Student: Which surface of this RelE/StbE family bacterial toxin does the binder cover? Here are the starting sequences.

Target: MTAYKFVTTTTFDKEFKKLDKNVQKIIAKYIKSNLINSTNPFLKGKALTANLKGIWRYRIMNYRLLVEIKEEKFIIKALSIGHRREIYNLK

Starting minibinder, 75 residues: MKEKLTKEEAKLLIEKYEAGFFGDPVEITEKEFNEGVELLIKYPKDTAINAIKAMAKHKKGGSFVSQIKYFAENQ

Structure prediction before any mutation:
């Protein structure tokens, strides 16, 4: 059973560092529990239909984690992390 | 001095748009995605980014590409 490796990008790293420390801990825990060394990273994610490169989105509270999953290499590459802006709270 | 998005940056911007980073999630076709990438890289970076964010906020209607043009050209 092959486990997926989790790697990050410069974009993800910059965005992650801007997040509040408590939010960082929550997101890091999610990644550790669900993606690092995962044998089924697709379970909680949603594939984006407009992209054939294996782009997946994960929902972590009001945050979105965007990754590329390279199935042939068993790699999950974090592309971006960001807060979902709610229309009700226009700021 | 008008820096533009690379194709990779434009792809990520559209993927964020689809994923709901700026508003409600939106489904777009592969054709719309590819056309959007080629269009976004023609505008200054800030113009392209602001257009995508405005599309998520205002729900103008029309095609994905026509909305990009509208918001990019009516900054």
């Amino acid at each position: 059973m092959t486990a997926y490796k989790f790697v990050t990008t410069t974009t993800f790293d910059k965005e992650f560092k801007k997040l509040d420390k408590n939010v960082q801990k929550i997101i890091a825990k999610y990644i550790k529990s669900n993606l690092i060394n995962s044998t089924n990273p697709f379970l909680k994610g949603k594939a984006l239909t407009a992209n054939l490169k294996g782009i997946w989105r994960y929902r972590i509270m009001n945050y979105r984690l965007l990754v590329e999953i390279k199935e042939e290499k068993f790699i999950i590459k974090a592309l971006s992390i960001g807060h979902r802006r709610e229309i009700y709270n226009l700021k | 001095m008008k820096e533009k998005l690379t194709k990779e940056e434009a792809k990520l911007l559209i993927e964020k748009y689809e994923a709901g980073f700026f508003g409600d999630p939106v489904e777009i076709t592969e054709k719309e995605f590819n056309e959007g990438v080629e269009l976004l890289i023609k505008y200054p970076k800030d113009t392209a980014i602001n257009a995508i964010k405005a599309m998520a906020k205002h729900k103008k209607g029309g095609s994905f590409v026509s909305q990009i043009k509208y918001f990019a050209e009516n900054q």

Tutor: The site spans a face of the target's beta sheet, with neighbouring loops and helices and the C-terminal tail, although the starting design has no reliable placement. All structures here, and every rise, fall or tie in affinity, are computed rather than measured.

Student: What happens with aspartate in place of Phe21, in a binder loop?

Tutor: Predicted affinity decreases. An aromatic ring gives way to a small negative group, but neither version docks reliably, so contacts cannot explain the result.

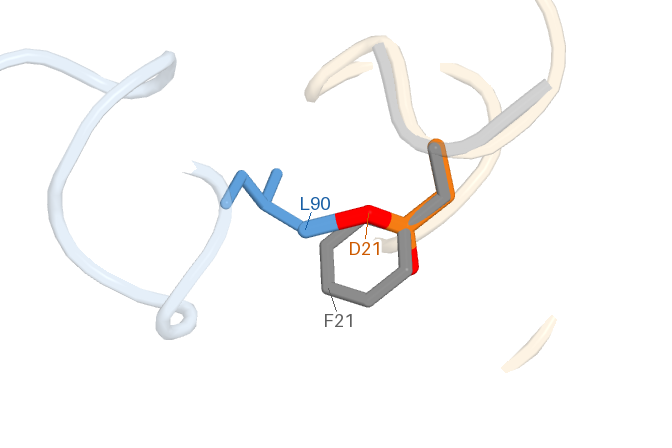
Aspartate in place of Phe21 near target Leu90, overlaid on the new pose, with the old side chain gray, the new one orange and target residues blue. Throughout, dashed lines are the polar contacts of just the one model drawn; the description keeps to bonds found in a majority of the models.

Student: And tyrosine in place of Lys16 in the first helix, proline in place of loop residue Glu27, and aspartate in place of His58 in the third helix?

Tutor: This candidate is expected to be a weaker binder than the start. Its position remains uncertain, and the mutations cannot be judged separately.

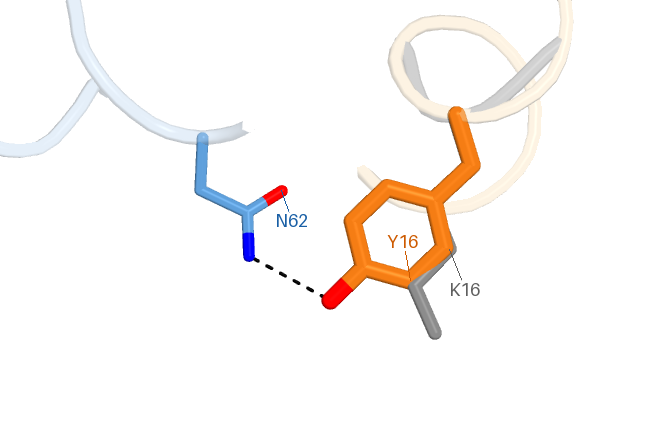
Tyrosine in place of Lys16, overlaid on the new pose with target Asn62.

Student: What about asparagine in place of Leu12 in the first helix, with tryptophan in place of Phe21 and threonine in place of Asp24 in the loop?

Tutor: Predicted affinity again decreases. With no dependable binding mode, no single mutation can be blamed.

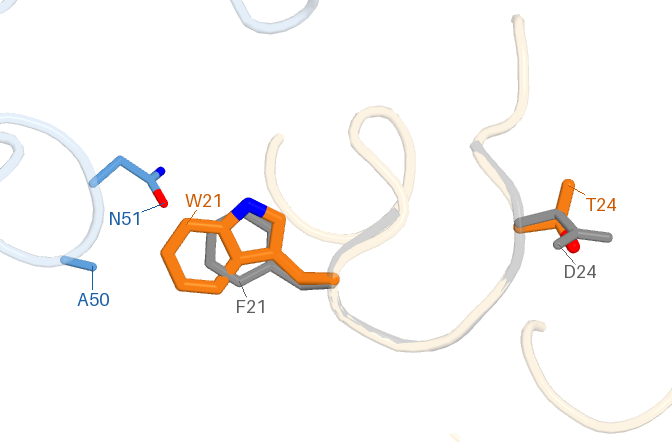
Tryptophan in place of Phe21 and threonine in place of Asp24, overlaid on the new pose with target Ala50 and Asn51.

Student: How does tyrosine in place of Ala19, in the first helix, fare?

Tutor: A weaker binder is expected. The side chain is much larger, but without a settled pose we cannot say that it clashes. The start remains the current lead.

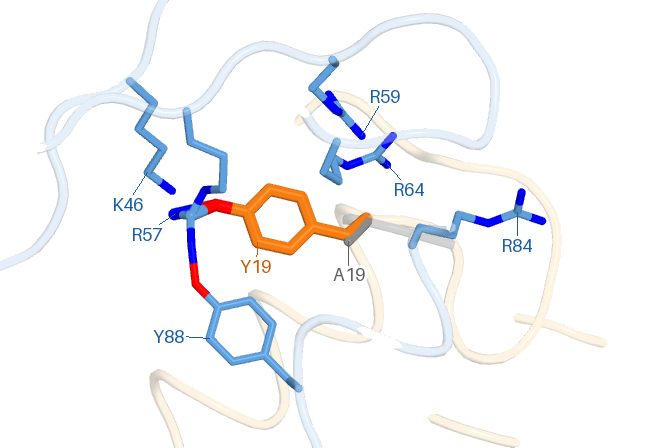
Tyrosine in place of Ala19, overlaid on the new pose with target Lys46, Arg57, Arg59, Arg64, Arg84 and Tyr88.

Student: And glutamine in place of Glu18, in the same helix?

Tutor: Predicted affinity increases. The binder now takes a definite position, with Gln18 grazing the target's Leu48 and Thr49. A neutral amide may sit more easily beside the leucine than a charge does, though such light contact explains little. This becomes the current lead.

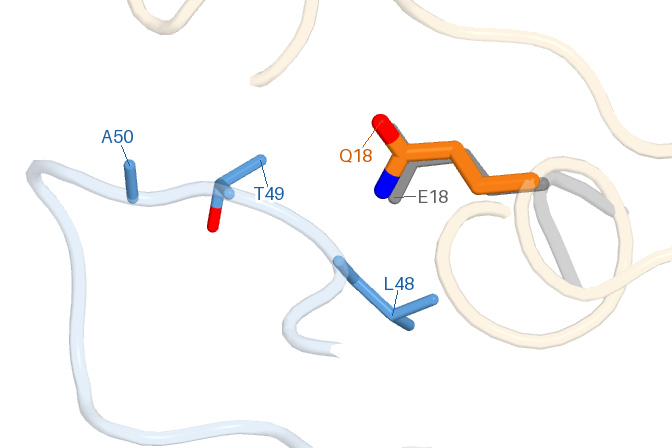
Glutamine in place of Glu18, with target Leu48, Thr49 and Ala50.

Student: From there, what about methionine in place of Leu12, asparagine in place of Lys16 and glutamine in place of Glu27?

Tutor: Predicted affinity decreases sharply, and the reliable pose disappears. In the current lead, Leu12 brushes the target's Thr11, Leu66, Leu79 and Ser80, Glu27 skims its Lys46, and Lys16 forms a salt bridge with its Glu15. Losing that charge pair is a plausible cause, but it is not tested alone.

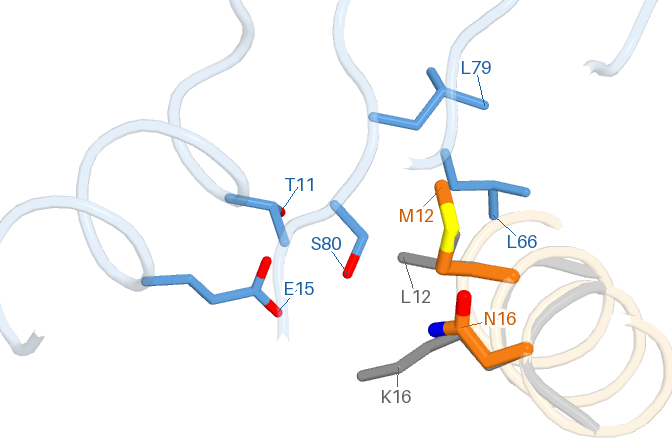
Asparagine in place of Lys16 and methionine in place of Leu12, laid onto the earlier pose with target Thr11, Glu15, Leu66, Leu79 and Ser80.

Student: What does tryptophan in place of the binder's own Glu15 do, in the first helix?

Tutor: It is expected to make a much stronger binder. The glutamate lies against the target's Leu48 and Ile55, and tryptophan keeps both while also reaching Leu79. A broad ring probably covers this hydrophobic patch better than a carboxylate, which is costly to shield from water. Trp15 joins Gln18 in the current lead.

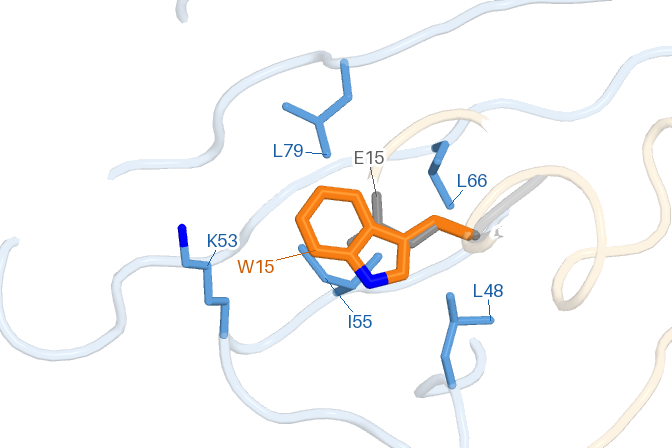
Tryptophan in place of Glu15, with target Leu48, Lys53, Ile55, Leu66 and Leu79.

Student: And glycine in place of Ala19, arginine in place of Gly20 and histidine in place of Gly23, where that helix runs into the loop?

Tutor: Predicted affinity increases, and all three are carried forward. Ala19 rests against the target's Arg57, whereas Gly19 hydrogen-bonds to it through the backbone. Gly20 only grazes the target's Arg84, but Arg20 lies along its Arg64, Gly82 and His83 and hydrogen-bonds to Ser80. Position 23, previously without a steady partner, gains a backbone hydrogen bond to target Arg57 and both packs against and hydrogen-bonds to Arg59.

The binder also shifts. Its Phe21 leaves the target's Arg64, Leu66 and Ser80 for Ile87, its Lys16 meets Leu66, and its Asp24 forms a salt bridge with Lys46. This candidate alone cannot apportion the credit.

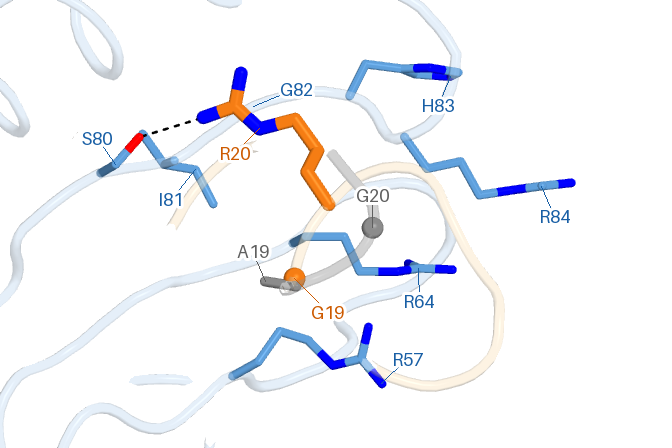
Arginine in place of Gly20 and glycine in place of Ala19, with target Arg57, Arg64 and Ser80 through Arg84.

Student: What about phenylalanine in place of Leu13 in the first helix, valine in place of Ile28 in the loop, and tyrosine in place of Lys53 in the third helix?

Tutor: Predicted affinity is essentially unchanged, so the current lead stays. Position 13 loses the target's Leu90, and position 28 trades a faint touch on Ala50 for one on Thr49. Tyr53 keeps the target's Ile87 and Leu90 but loses the lysine's packing and hydrogen bond with Tyr88. Meanwhile, binder Arg20 gains contacts, including a salt bridge with target Glu86, and binder Lys11 no longer sits near the like-charged target Lys53. Gains and losses may cancel.

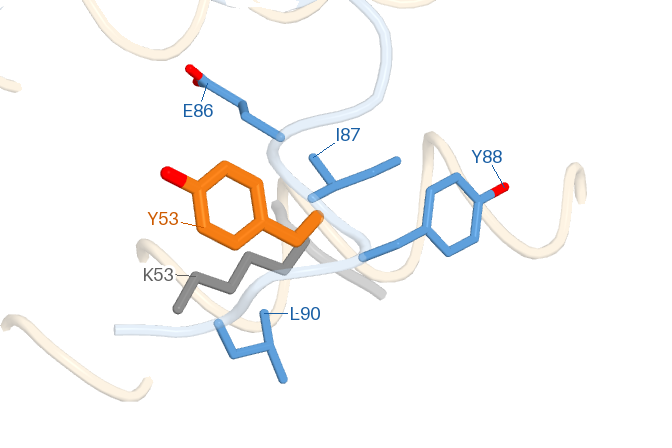
Tyrosine in place of Lys53, with target Glu86, Ile87, Tyr88 and Leu90.

Student: And alanine in place of Ile52, in the third helix?

Tutor: A far weaker binder is expected. Isoleucine presses against the target's Leu90, while alanine just reaches Ile87. Binder Leu12 picks up Leu90, but Arg20 loses target His83. A methyl group seems too small to hold the target's hydrophobic tail.

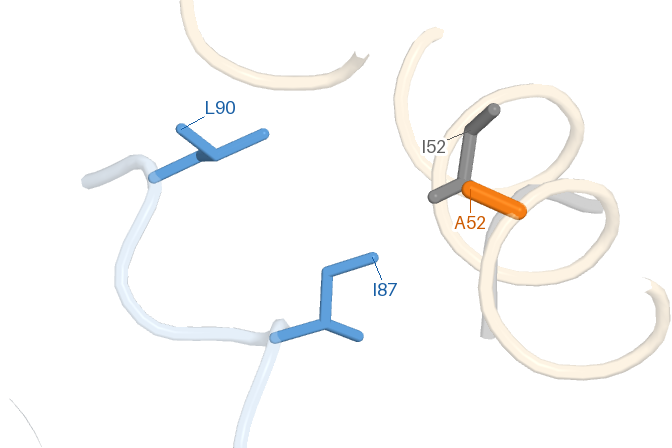
Alanine in place of Ile52, with target Ile87 and Leu90.

Student: How about lysine in place of Phe21?

Tutor: Predicted affinity decreases steeply. The ring nestles against the target's Arg84, Ile87 and Leu90, whereas lysine makes backbone hydrogen bonds to its Arg57 and Arg64. Binder Arg20 also loses target Arg64, Ser80 and Gly82, and new contacts elsewhere do not appear to compensate. Both charged replacements at position 21 fare poorly, suggesting a need for nonpolar packing.

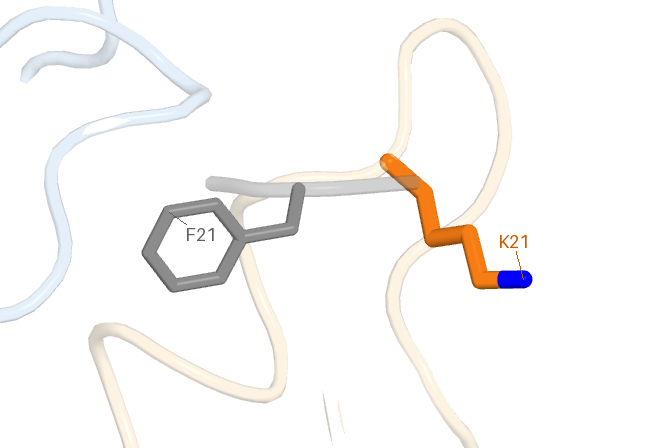
Lysine in place of Phe21, with the old binder laid onto the new pose and no target residue close enough to draw.

Student: What about glycine in place of Arg20?

Tutor: That candidate is expected to be a much weaker binder. Arginine's packing and its hydrogen bond to target Ser80 give way to slight contact with Arg64 and Arg84. The pose shifts, and binder Phe21 leaves target Ile87 to return to Arg64 and Leu66. This isolates Arg20 as important alongside Gly19 and His23, perhaps because its long chain fills the space and steers Phe21 toward the tail.

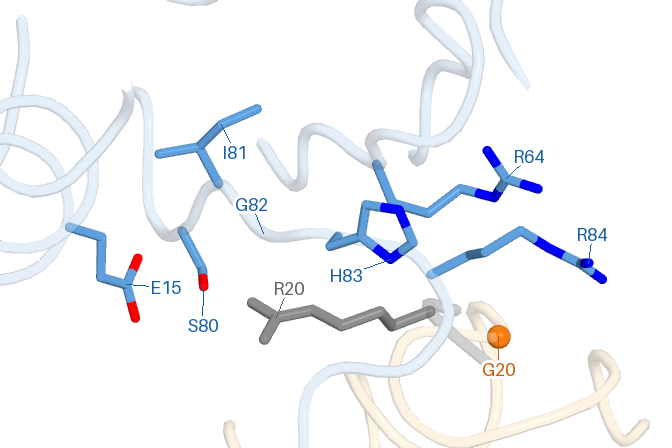
Glycine in place of Arg20, with target Glu15, Arg64 and Ser80 through Arg84.

Student: And aspartate in place of the binder's Lys57, in the third helix?

Tutor: Here predicted affinity decreases. Lysine lightly touches the target's Ile87, and aspartate has no lasting partner. Shorter reach or reversed charge might matter, but so small a contact leaves the cause unclear.

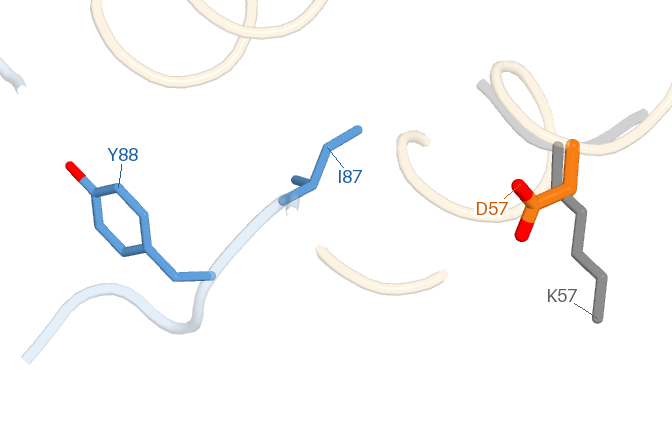
Aspartate in place of Lys57, with target Ile87 and Tyr88.

Student: What happens with glycine in place of Phe33, in the second helix?

Tutor: Predicted affinity probably decreases. A glancing contact with target Asn51 goes, while binder Gln18 gains a hydrogen bond to target Thr49. Glycine may loosen the helix, although the contacts do not show that. The mutation is not kept.

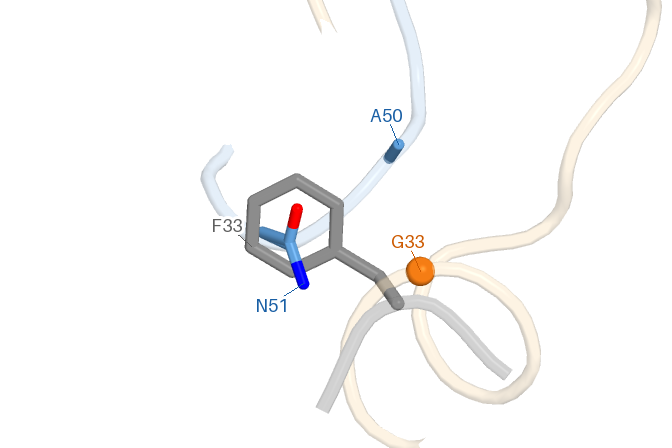
Glycine in place of Phe33, with target Ala50 and Asn51.

Student: And leucine in place of Ile49, in the third helix?

Tutor: It is expected to bind about equally well. Both side chains lie against the target's Lys91, so similar size and greasiness seem sufficient. The current lead keeps isoleucine.

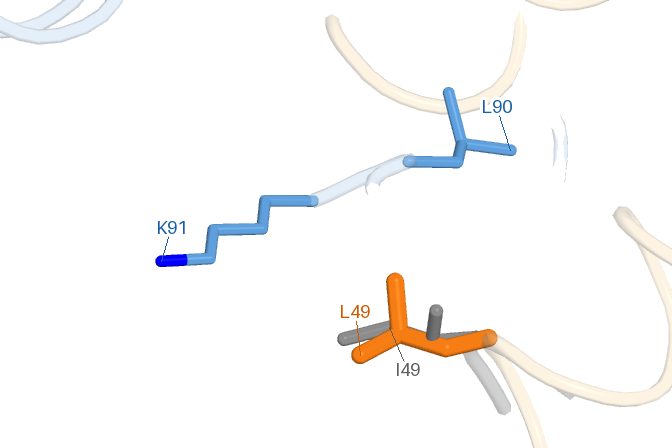
Leucine in place of Ile49, with target Leu90 and Lys91.

Student: What about leucine in place of Phe64, in the fourth helix?

Tutor: Predicted affinity increases, and Leu64 is kept. Neither residue steadily touches the target, so the interface offers no explanation. An effect on the binder's own packing is possible.

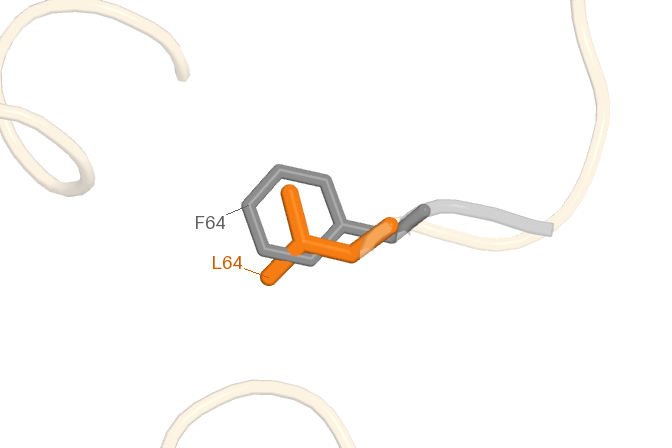
Leucine in place of Phe64, with no target residue close enough to draw.

Student: Which design is best overall?

Tutor: That one, carrying Trp15, Gln18, Gly19, Arg20, His23 and Leu64. It has a confidently modelled interface and is expected to be a far stronger binder than the start.

Final sequence: MKEKLTKEEAKLLIWKYQGRFFHDPVEITEKEFNEGVELLIKYPKDTAINAIKAMAKHKKGGSLVSQIKYFAENQ

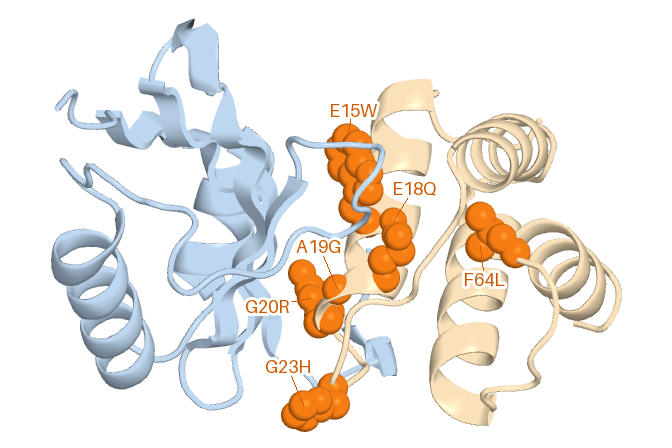
The whole final complex, with the target pale blue, the binder pale orange and side chains that differ from the start as orange spheres.

Student: So what does this target want from a binder?

Tutor: The predictions favor hydrophobic cover on two patches: a large aromatic at binder position 15 over the target's Leu48, Ile55 and Leu79, and Phe21 with a bulky aliphatic at 52 against the tail around Ile87 and Leu90. Between them, they favor arginine at 20, reaching target Ser80, and neutral glutamine at 18 beside Leu48.

Less separately tested are binder Gly19 and His23, which hydrogen-bond at the target's Arg57 and Arg59, and the salt bridges from binder Lys16 to target Glu15 and from binder Asp24 to target Lys46. Position 49 accepts isoleucine or leucine, and 64 prefers leucine to phenylalanine. The predictions argue against glutamate at 15 or 18, charge at 21, aspartate at 57, and shrinking the side chains at 20 or 52.